# A nanobody interface on nucleoside diphosphate kinase

The nanobody covers a patch of nucleoside diphosphate kinase where two helices lie beside strands, loops and the start of the chain. This surface mixes aliphatic side chains and glycines with polar and charged groups. All structures and binding effects described here are computed, and none is measured.

Target sequence: MTIQYTFSMIKPDVIKRNKIGQVNTYLENAGLKIVAQKMKFLTKYEAECFYDEHRARSFFNSLVEYITSGAVVLQVLKGEDAITLNRTIMGATNPAEAKEGTIRKDLGESIEANSIHGSDSENSAKREIKFFFSKSEIIE

Starting binder: QLQLVESGGGLVQAGGSMRLSCAASGTIANYAMGWHRQAPGKQRELVAKIVSQYIIQDDSVKGRFTISRDNTKNTVYLQMNSLKVEDTAVYYCAARDIHIFRRVYWGQGTQVTVSS

Predicted starting complex, target first:
């Protein structure tokens, strides 16, 4: 049982529907604490660098196009087993396959417009947090 | 202070089933509730945890063990199926307030022994 930090990004589909508060209610009700948060438009360069591990995948260009189509909310979450817990709360990448009570089941529109991104490992969490946040922006 | 009391352990044959219960002295709705186990000479390890409706479980028990809870009875369960000798351990109930990361409450444990 380890207190961890993980990265979270609320995607443009949520913001366009005015559902930031609803998404964050899922996270906070499950014991994840928001310890850094900012809203911005990603540049295409930022999105490409952030998703660089998917550069060779067929969906890469549509993913970058989607995530730059509107504002995102970038956040750092703290909690017990936060990386695994966050991804459990999010649900399966495809909303049609997501379990009941997950963000993606309730709010997800498609594989791309699936509401939220969360880090999949400690290494990706450290990289993704560092990509968008300085230490001074994170409340420990 | 939340108090936790485990029950339901004992001796079971490999391939068998067993259900553990953990009764809490108070409301558990705002707690991450879990089962951990400790085999002799080993570190205590997470078996399964339930936080709100979300379940986190160890891969070694996936498909065999099911955690559940009844908030109206302040009780958490671990249904264990297809038991293996390797599942032999003391099983502990644990609770942590989901808003306060400081204290984990532990039960005294219940022995599970799986014979071949």
């Amino acid at each position: 049982m380890t207190i961890q930090y993980t990265f979270s990004m609320i995607k443009p589909d949520v913001i366009k529907r005015n559902k930031i508060g609803q998404v964050n209610t899922y996270l906070e009700n499950a014991g994840l604490k928001i310890v850094a948060q900012k809203m911005k438009f990603l540049t295409k360069y930022e999105a490409e660098c952030f998703y660089d591990e998917h550069r060779a995948r067929s969906f890469f260009n549509s993913l970058v196009e989607y995530i730059t189509s509107g504002a995102v909310v970038l956040q750092v979450l703290k909690g017990e087993d936060a990386i695994t817990l966050n991804r459990t709360i999010m649900g399966a990448t495809n909303p049609a396959e997501a379990k009941e009570g997950t963000i993606r089941k309730d709010l997800g529109e498609s594989i791309e417009a699936n509401s939220i991104h969360g880090s999949d490992s400690e290494n990706s969490a450290k990289r993704e947090i560092k990509f968008f946040f300085s230490k001074s922006e994170i409340i420990e | 202070q939340l108090q936790l009391v485990e029950s339901g352990g004992g001796l079971v044959q490999a391939g068998g089933s067993m259900r553990l219960s953990c009764a809490a002295s108070g409301t558990i709705a705002n707690y991450a509730m879990g089962w951990h186990r400790q085999a002799p000479g080993k570190q205590r390890e997470l078996v399964a945890k339930i936080v709100s409706q979300y379940i986190i479980q160890d891969d070694s028990v996936k498909g065999r063990f099911t955690i559940s809870r009844d908030n109206t009875k302040n009780t958490v369960y671990l249904q264990m199926n297809s038991l293996k000798v390797e599942d032999t351990a003391v099983y502990y109930c644990a609770a942590r307030d989901i808003h306060i990361f400081r204290r984990v409450y532990w039960g005294q444990g219940t022995q599970v022994t799986v014979s071949s």

Residues are numbered sequentially along each chain, not by an antibody scheme. Each mutant is made from, and compared with, the best design so far, called the incumbent.

## CDR3 at target Glu80

R96H replaces a CDR3 arginine that lies against target Glu80 and forms a salt bridge with it. Predicted binding moves sharply downward. The mutant cannot be placed reliably on the target, so its contacts are unknown. Histidine is shorter than arginine and mostly neutral, and it probably cannot maintain the charge pair.

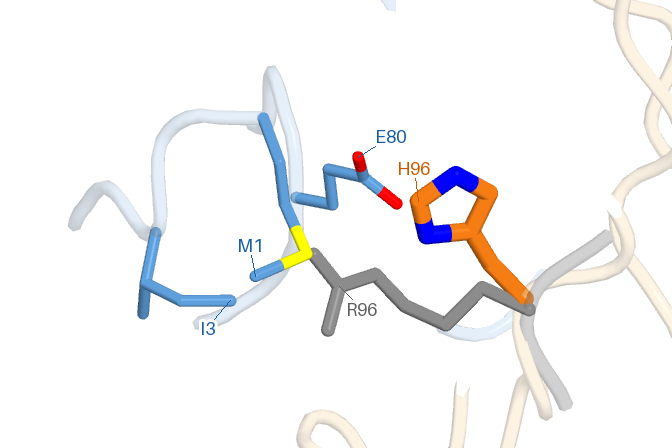
R96H beside target Met1, Ile3 and Glu80, with the old side chain in gray, the new one in orange and target residues in blue. Here and below, any dashes link polar atoms that lie close in one sampled model; only those that persist from model to model count as bonds in the text.

## CDR2, the helices and the acidic pair

I56Y puts an aromatic ring in place of a CDR2 isoleucine that rests on target Thr84 and Leu85. The edit greatly weakens predicted binding, and no dependable model of the complex emerges. Tyrosine may be too bulky for the space against this helix.

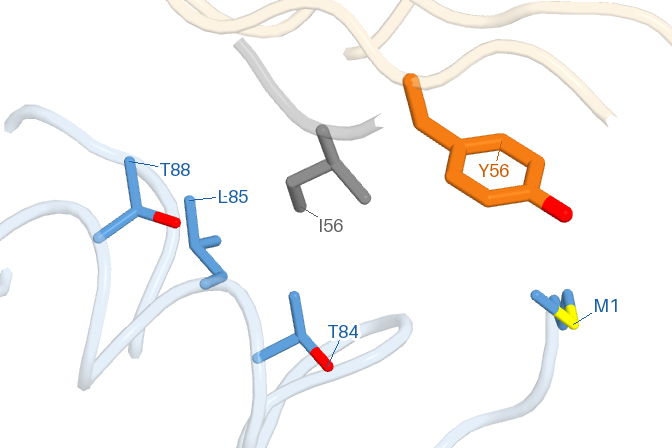
I56Y with target Met1, Thr84, Leu85 and Thr88.

I56Q offers the same two target residues a flexible, polar side chain instead of isoleucine. This mutant is predicted to be a far worse binder than the incumbent, and its position on the target is uncertain. Together with the tyrosine result, this suggests that the site suits a compact, nonpolar side chain.

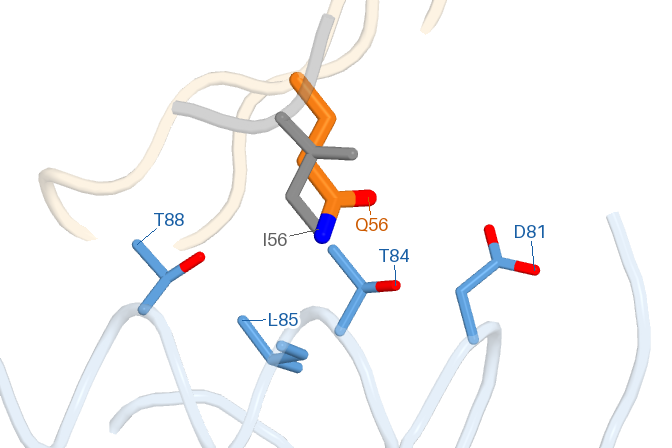
I56Q with target Asp81, Thr84, Leu85 and Thr88.

Y54P removes a CDR2 tyrosine that contacts target Ala30, Thr88 and Ile89 and hydrogen-bonds to the backbone of target Gly101. The takeaway is that modelled binding deteriorates severely, with no well-defined bound arrangement. Proline presumably cannot span the two helices or supply the hydrogen bond, and it may also distort the binder's loop.

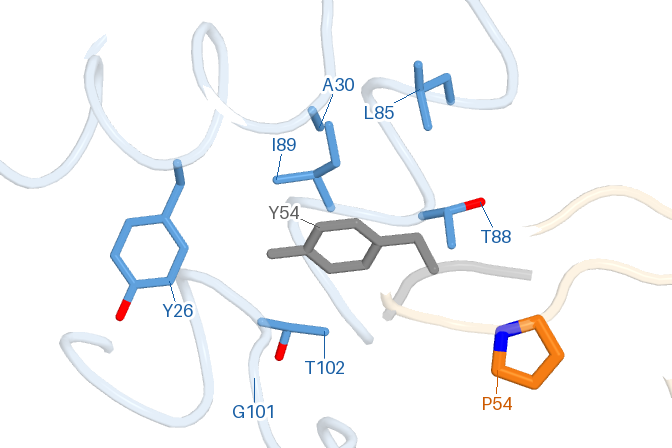
Y54P laid onto the earlier design's pose, near target Ala30, Thr88, Ile89 and Gly101.

K49H changes the CDR2 lysine that forms salt bridges with target Glu80 and Asp81. It leaves the nanobody about an equally good binder in the prediction, and the incumbent stays. Binder His49 touches target Met1, Glu80 and Asp81 and hydrogen-bonds to Asp81. Elsewhere, binder Ala32 meets target Glu80, binder Tyr54 reaches target Leu85, and binder His36 bonds to the backbone of target Met1, while binder Gln53 loses its bond to target Gly101. The new contacts may offset the missing salt bridges.

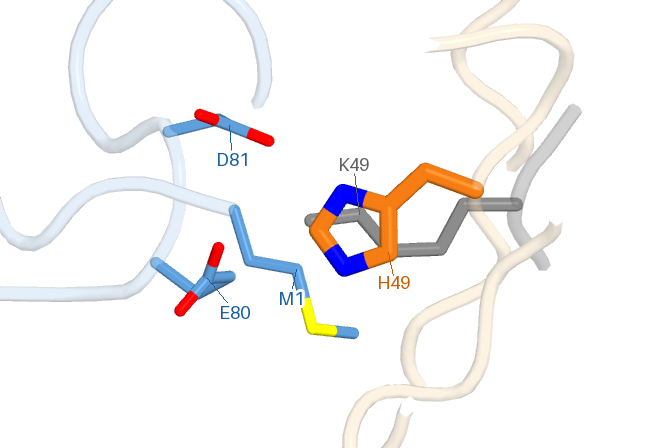
K49H with target Met1, Glu80 and Asp81.

Y54L substitutes leucine for the tyrosine that spans target Ala30, Thr88 and Ile89 and bonds to target Gly101. The result is a large loss in computed affinity, without a trustworthy structure of the complex. Hydrophobic character alone seems insufficient here: like proline, leucine lacks both the broad aromatic ring and the hydroxyl.

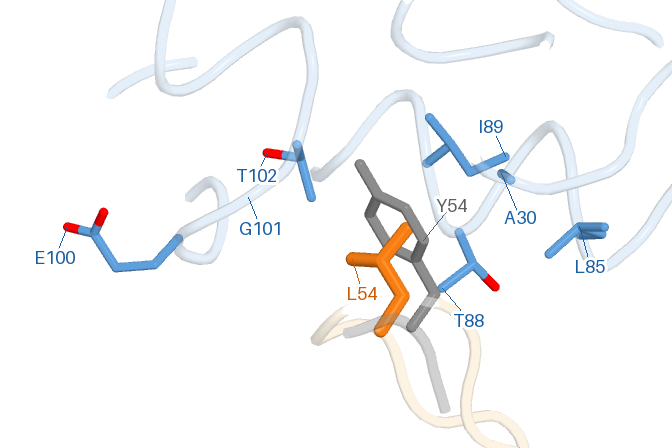
Y54L near target Ala30, Leu85, Thr88, Ile89 and Gly101.

V51Y + Y54A + I56T alters three CDR2 residues. Binder Val51 touches target Ala30 and Leu85, binder Tyr54 bridges the helices, and binder Ile56 covers target Thr84 and Leu85. The direction of predicted binding is steeply downward, and no reliable contacts can be read. Shrinking the tyrosine is a plausible cause given the single edits at that position, but the three effects cannot be separated.

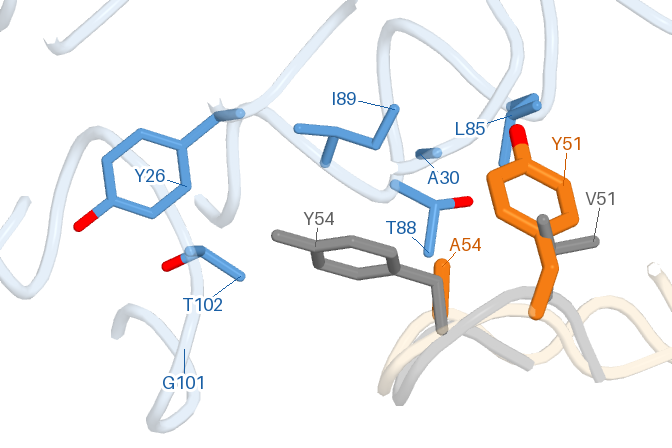
V51Y and Y54A laid onto the earlier design's pose, near target Ala30, Leu85, Thr88 and Ile89.

## CDR3 and CDR2 across the patch

D97R reverses the charge of a CDR3 residue that has no consistent contact with the target. The edit strengthens predicted binding, and this mutant becomes the incumbent. Binder Arg97 makes no lasting contact either. However, binder His99 now touches target Gly31 and hydrogen-bonds to the backbone of target Glu28, and binder Ala94 meets target Met1. Binder Val51 loses target Leu85, and binder Gln53 loses its bond to target Gly101. The benefit is probably indirect, perhaps through a change in how CDR3 sits.

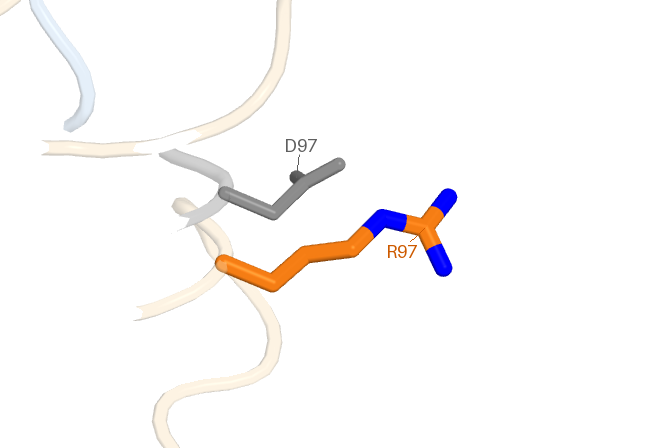
D97R, with no target residue close enough to be drawn.

Y54V + I55Y + R96Y edits both loops. Binder Tyr54 lies across the helices, binder Ile55 only grazes target Thr88, and binder Arg96 touches target Ile3 while pairing with target Glu80. The mutant is modelled as a far worse binder than the incumbent, with no settled placement. It removes two residues whose individual replacement is already costly in the predictions, so either loss could be enough. The effect of I55Y remains unknown.

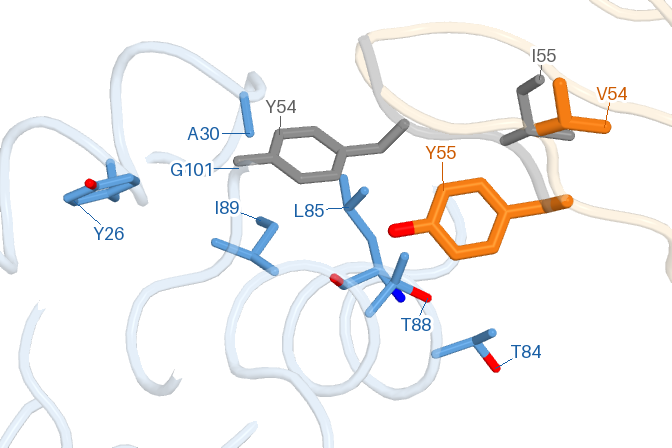
Y54V and I55Y laid onto the earlier design's pose, near target Ala30, Thr84, Leu85, Thr88 and Ile89.

K49Y + H99T + F101D changes three contacting residues. Binder Lys49 pairs with target Glu80 and Asp81, binder His99 touches target Gly31 and bonds to the backbone of target Glu28 and Leu32, and binder Phe101 lies on target Ile3, Lys78 and Gly79. Here the takeaway is that expected binding deteriorates greatly. The new contacts cannot be assigned. Trading an aromatic surface for a small acid could be costly, although the other two edits may contribute as much.

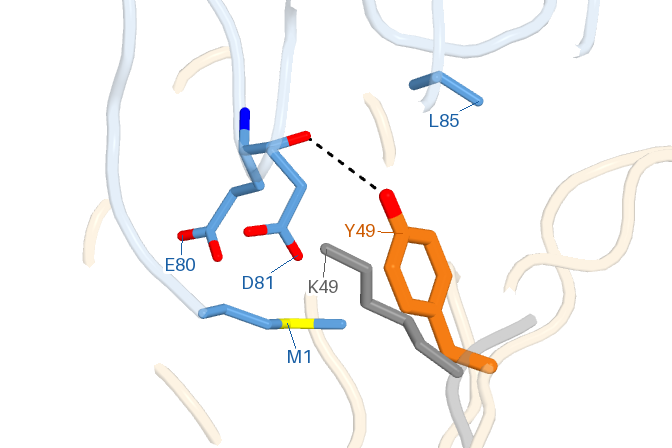
K49Y with target Met1, Glu80, Asp81 and Leu85.

Q53K adds a positive charge at a CDR2 position where glutamine now only brushes target Gly101. It leaves a binder predicted to be about as good, and the edit is not kept. Binder Lys53 rests against target Gly101, and binder Phe101 picks up target Lys33. The new lysine finds no acidic partner, which may be why the closer contact counts for little.

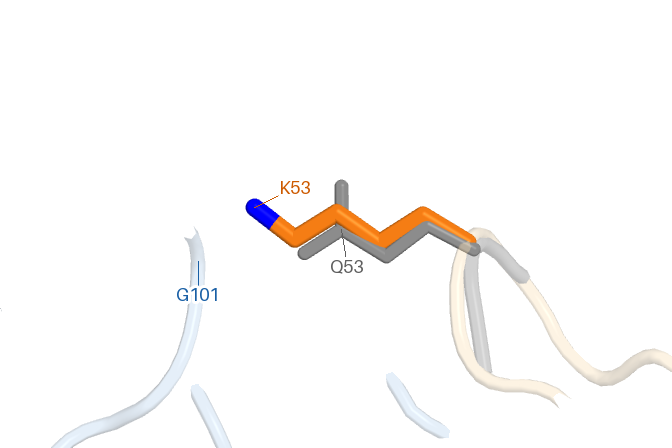
Q53K beside target Gly101.

## The rim at target Asn29, Gly101 and Met1

H99K + R102E + V104P changes three CDR3 residues. Binder His99 contacts target Gly31 and the backbone of target Glu28 and Leu32, binder Arg102 has no regular partner on the target, and binder Val104 sits against target Met1. The mutant shows a gain in predicted affinity and becomes the incumbent, carrying D97R with it.

Binder Lys99 lies against target Asn29 and hydrogen-bonds to it, while binder Glu102 and Pro104 only skim target Met1. Binder Val51 gains contact with target Ala30 and Leu85, and binder Ile98 with target Ala30. Binder His36 and Ala94 release target Met1, and binder Arg96 releases target Ile3. Shifting contact from the target's N-terminus toward its helices may explain the gain, but no single edit can be credited.

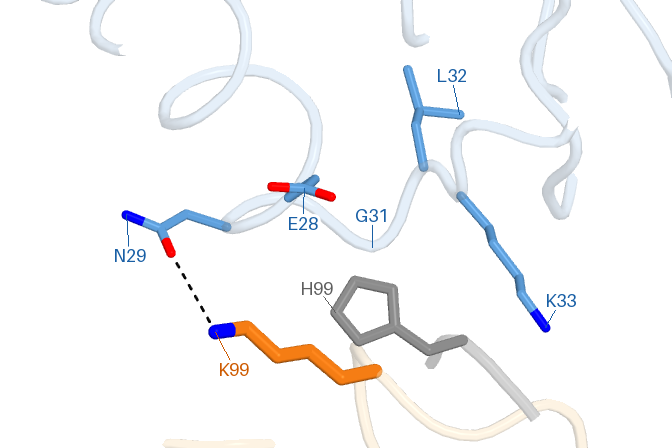
H99K with target Glu28, Asn29, Gly31, Leu32 and Lys33.

Q53K is now made in this incumbent, where the glutamine again has only a glancing contact with target Gly101. Predicted binding moves in neither direction to any real extent, so the glutamine stays. The lysine settles against target Gly101 with no changes elsewhere, which suggests that this contact adds little in either background.

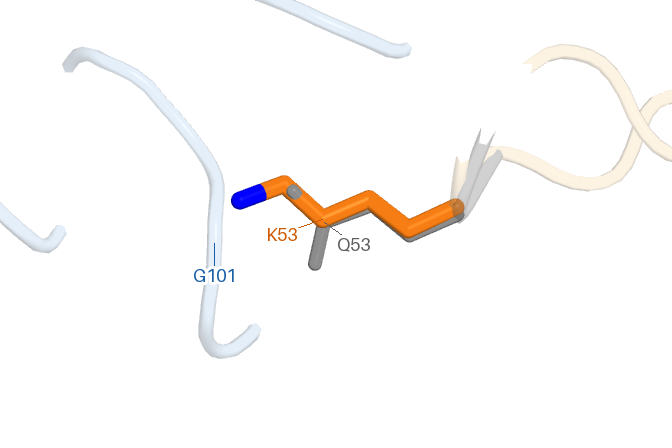
Q53K with target Gly101.

I98D + E102D + P104A replaces a CDR3 isoleucine that rests on target Ala30, along with two residues that scarcely reach target Met1. The combination strongly weakens computed binding and yields no credible bound structure. Putting a carboxylate against a nonpolar alanine is a likely penalty, because the charge would shed water without gaining a partner. The accompanying edits could also change the loop's shape.

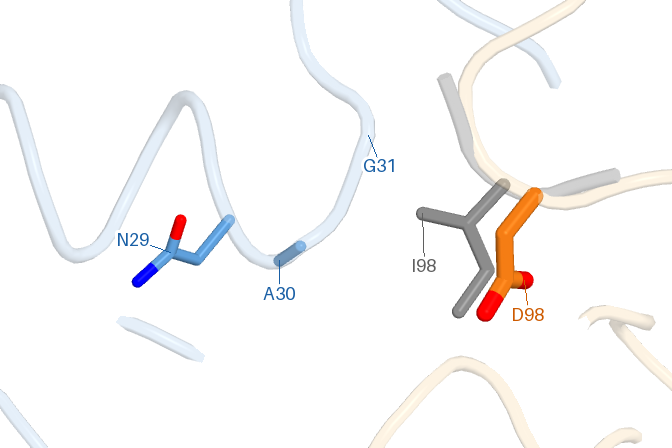
I98D with target Asn29, Ala30 and Gly31.

K99H + I100L + P104V restores two earlier residues and changes binder Ile100, which has no persistent target contact. Beforehand, binder Lys99 bonds to target Asn29 and binder Pro104 lightly touches target Met1. The mutant is predicted to be a worse binder than the incumbent.

Binder His99 returns to target Gly31 and the backbone of target Glu28, and binder Leu100 finds no regular partner. Binder Val104, His36 and Ala94 all contact target Met1, and binder Arg96 bonds to its backbone, while binder Ile98 loses target Ala30. Contact around target Asn29 and Ala30 therefore seems more valuable than contact at target Met1, although the edits are not tested separately.

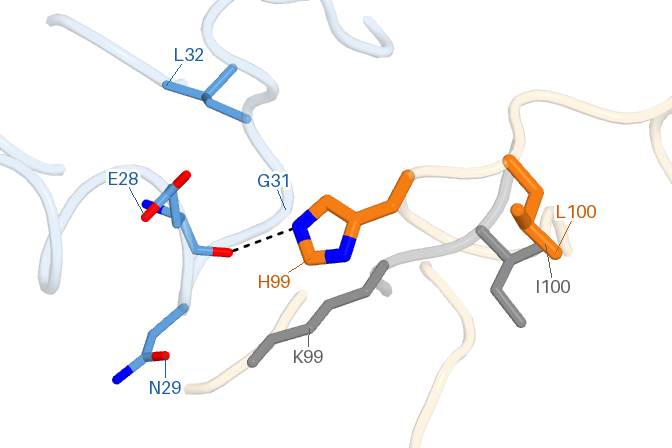
K99H and I100L with target Glu28, Asn29, Gly31 and Leu32.

R96I places a branched hydrocarbon where the binder's arginine touches target Met1 and Glu80 and forms a salt bridge with the latter. The upshot is that predicted binding deteriorates sharply. Binder Ile96 contacts only target Met1. Binder His36 also gains that methionine, and binder Ile98 loses target Ala30. Histidine and isoleucine both fare badly as single edits here, which points to a need for a long, positive side chain that reaches target Glu80.

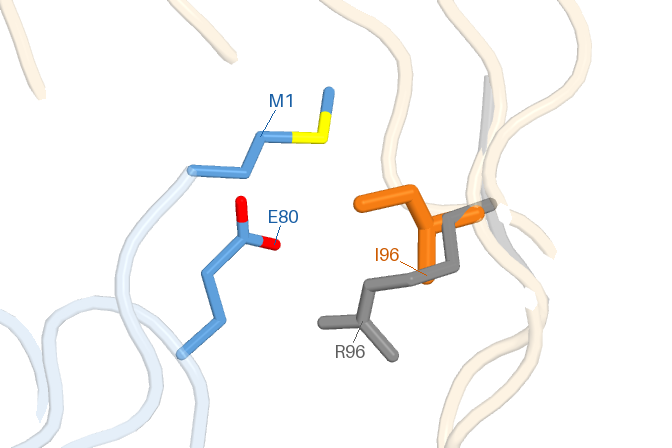
R96I with target Met1 and Glu80.

S52L enlarges a CDR2 serine that makes no sustained contact with the target. It leaves the nanobody a stronger binder in the prediction, and the mutant becomes the incumbent. Binder Leu52 lies against target Asn29 and Ala30, while binder Val51 gives up target Leu85. The longer nonpolar side chain probably covers helix surface that serine cannot reach.

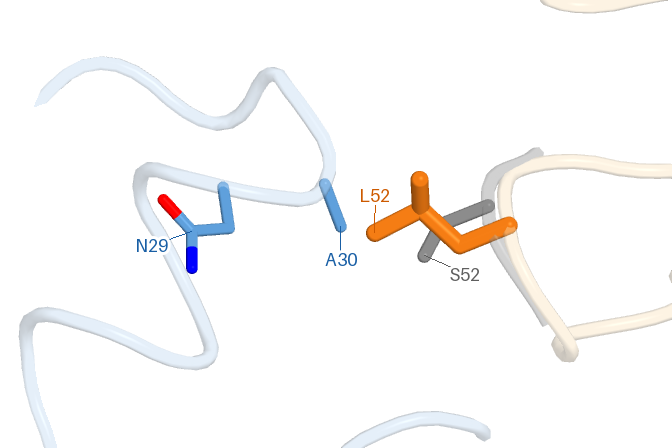
S52L with target Asn29 and Ala30.

## The whole interface

The best design overall carries S52L + D97R + H99K + R102E + V104P. It is predicted to bind far better than the starting nanobody, and its interface is modelled with confidence.

Final binder: QLQLVESGGGLVQAGGSMRLSCAASGTIANYAMGWHRQAPGKQRELVAKIVLQYIIQDDSVKGRFTISRDNTKNTVYLQMNSLKVEDTAVYYCAARRIKIFERPYWGQGTQVTVSS

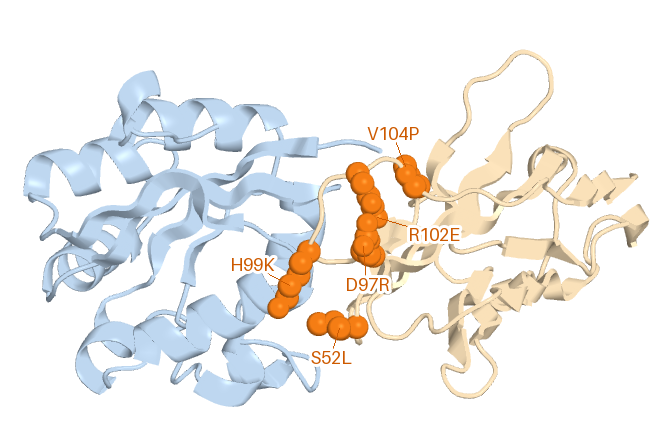
The whole final complex, with the target in pale blue, the binder in pale orange and side chains that differ from the start as orange spheres.

The predictions favor a binder anchored by Tyr54, Ile56 and Arg96. The tyrosine spans target Ala30, Thr88 and Ile89 and hydrogen-bonds to the backbone of target Gly101. The compact, nonpolar isoleucine fits against target Thr84 and Leu85, and the arginine pairs with target Glu80. At binder position 49, either lysine or histidine can serve the acidic pair of target Glu80 and Asp81, and binder position 53 accepts glutamine or lysine.

Around these anchors, the predictions favor covering target Asn29 and Ala30, here with the binder's aliphatic Val51, Leu52 and Ile98 and its long Lys99. Binder Phe101 supplies an aromatic surface against target Lys33, Lys78 and Gly79, though its contribution is never isolated. Arginine is preferred to aspartate at binder position 97 even without a direct contact.

The predictions argue against replacing the binder's Tyr54 or Arg96, and against a bulky or polar residue at its position 56. More tentatively, since the evidence comes from combined edits, they disfavor acids at binder positions 98 and 101, and giving up contact with target Asn29 and Ala30 in exchange for more at target Met1.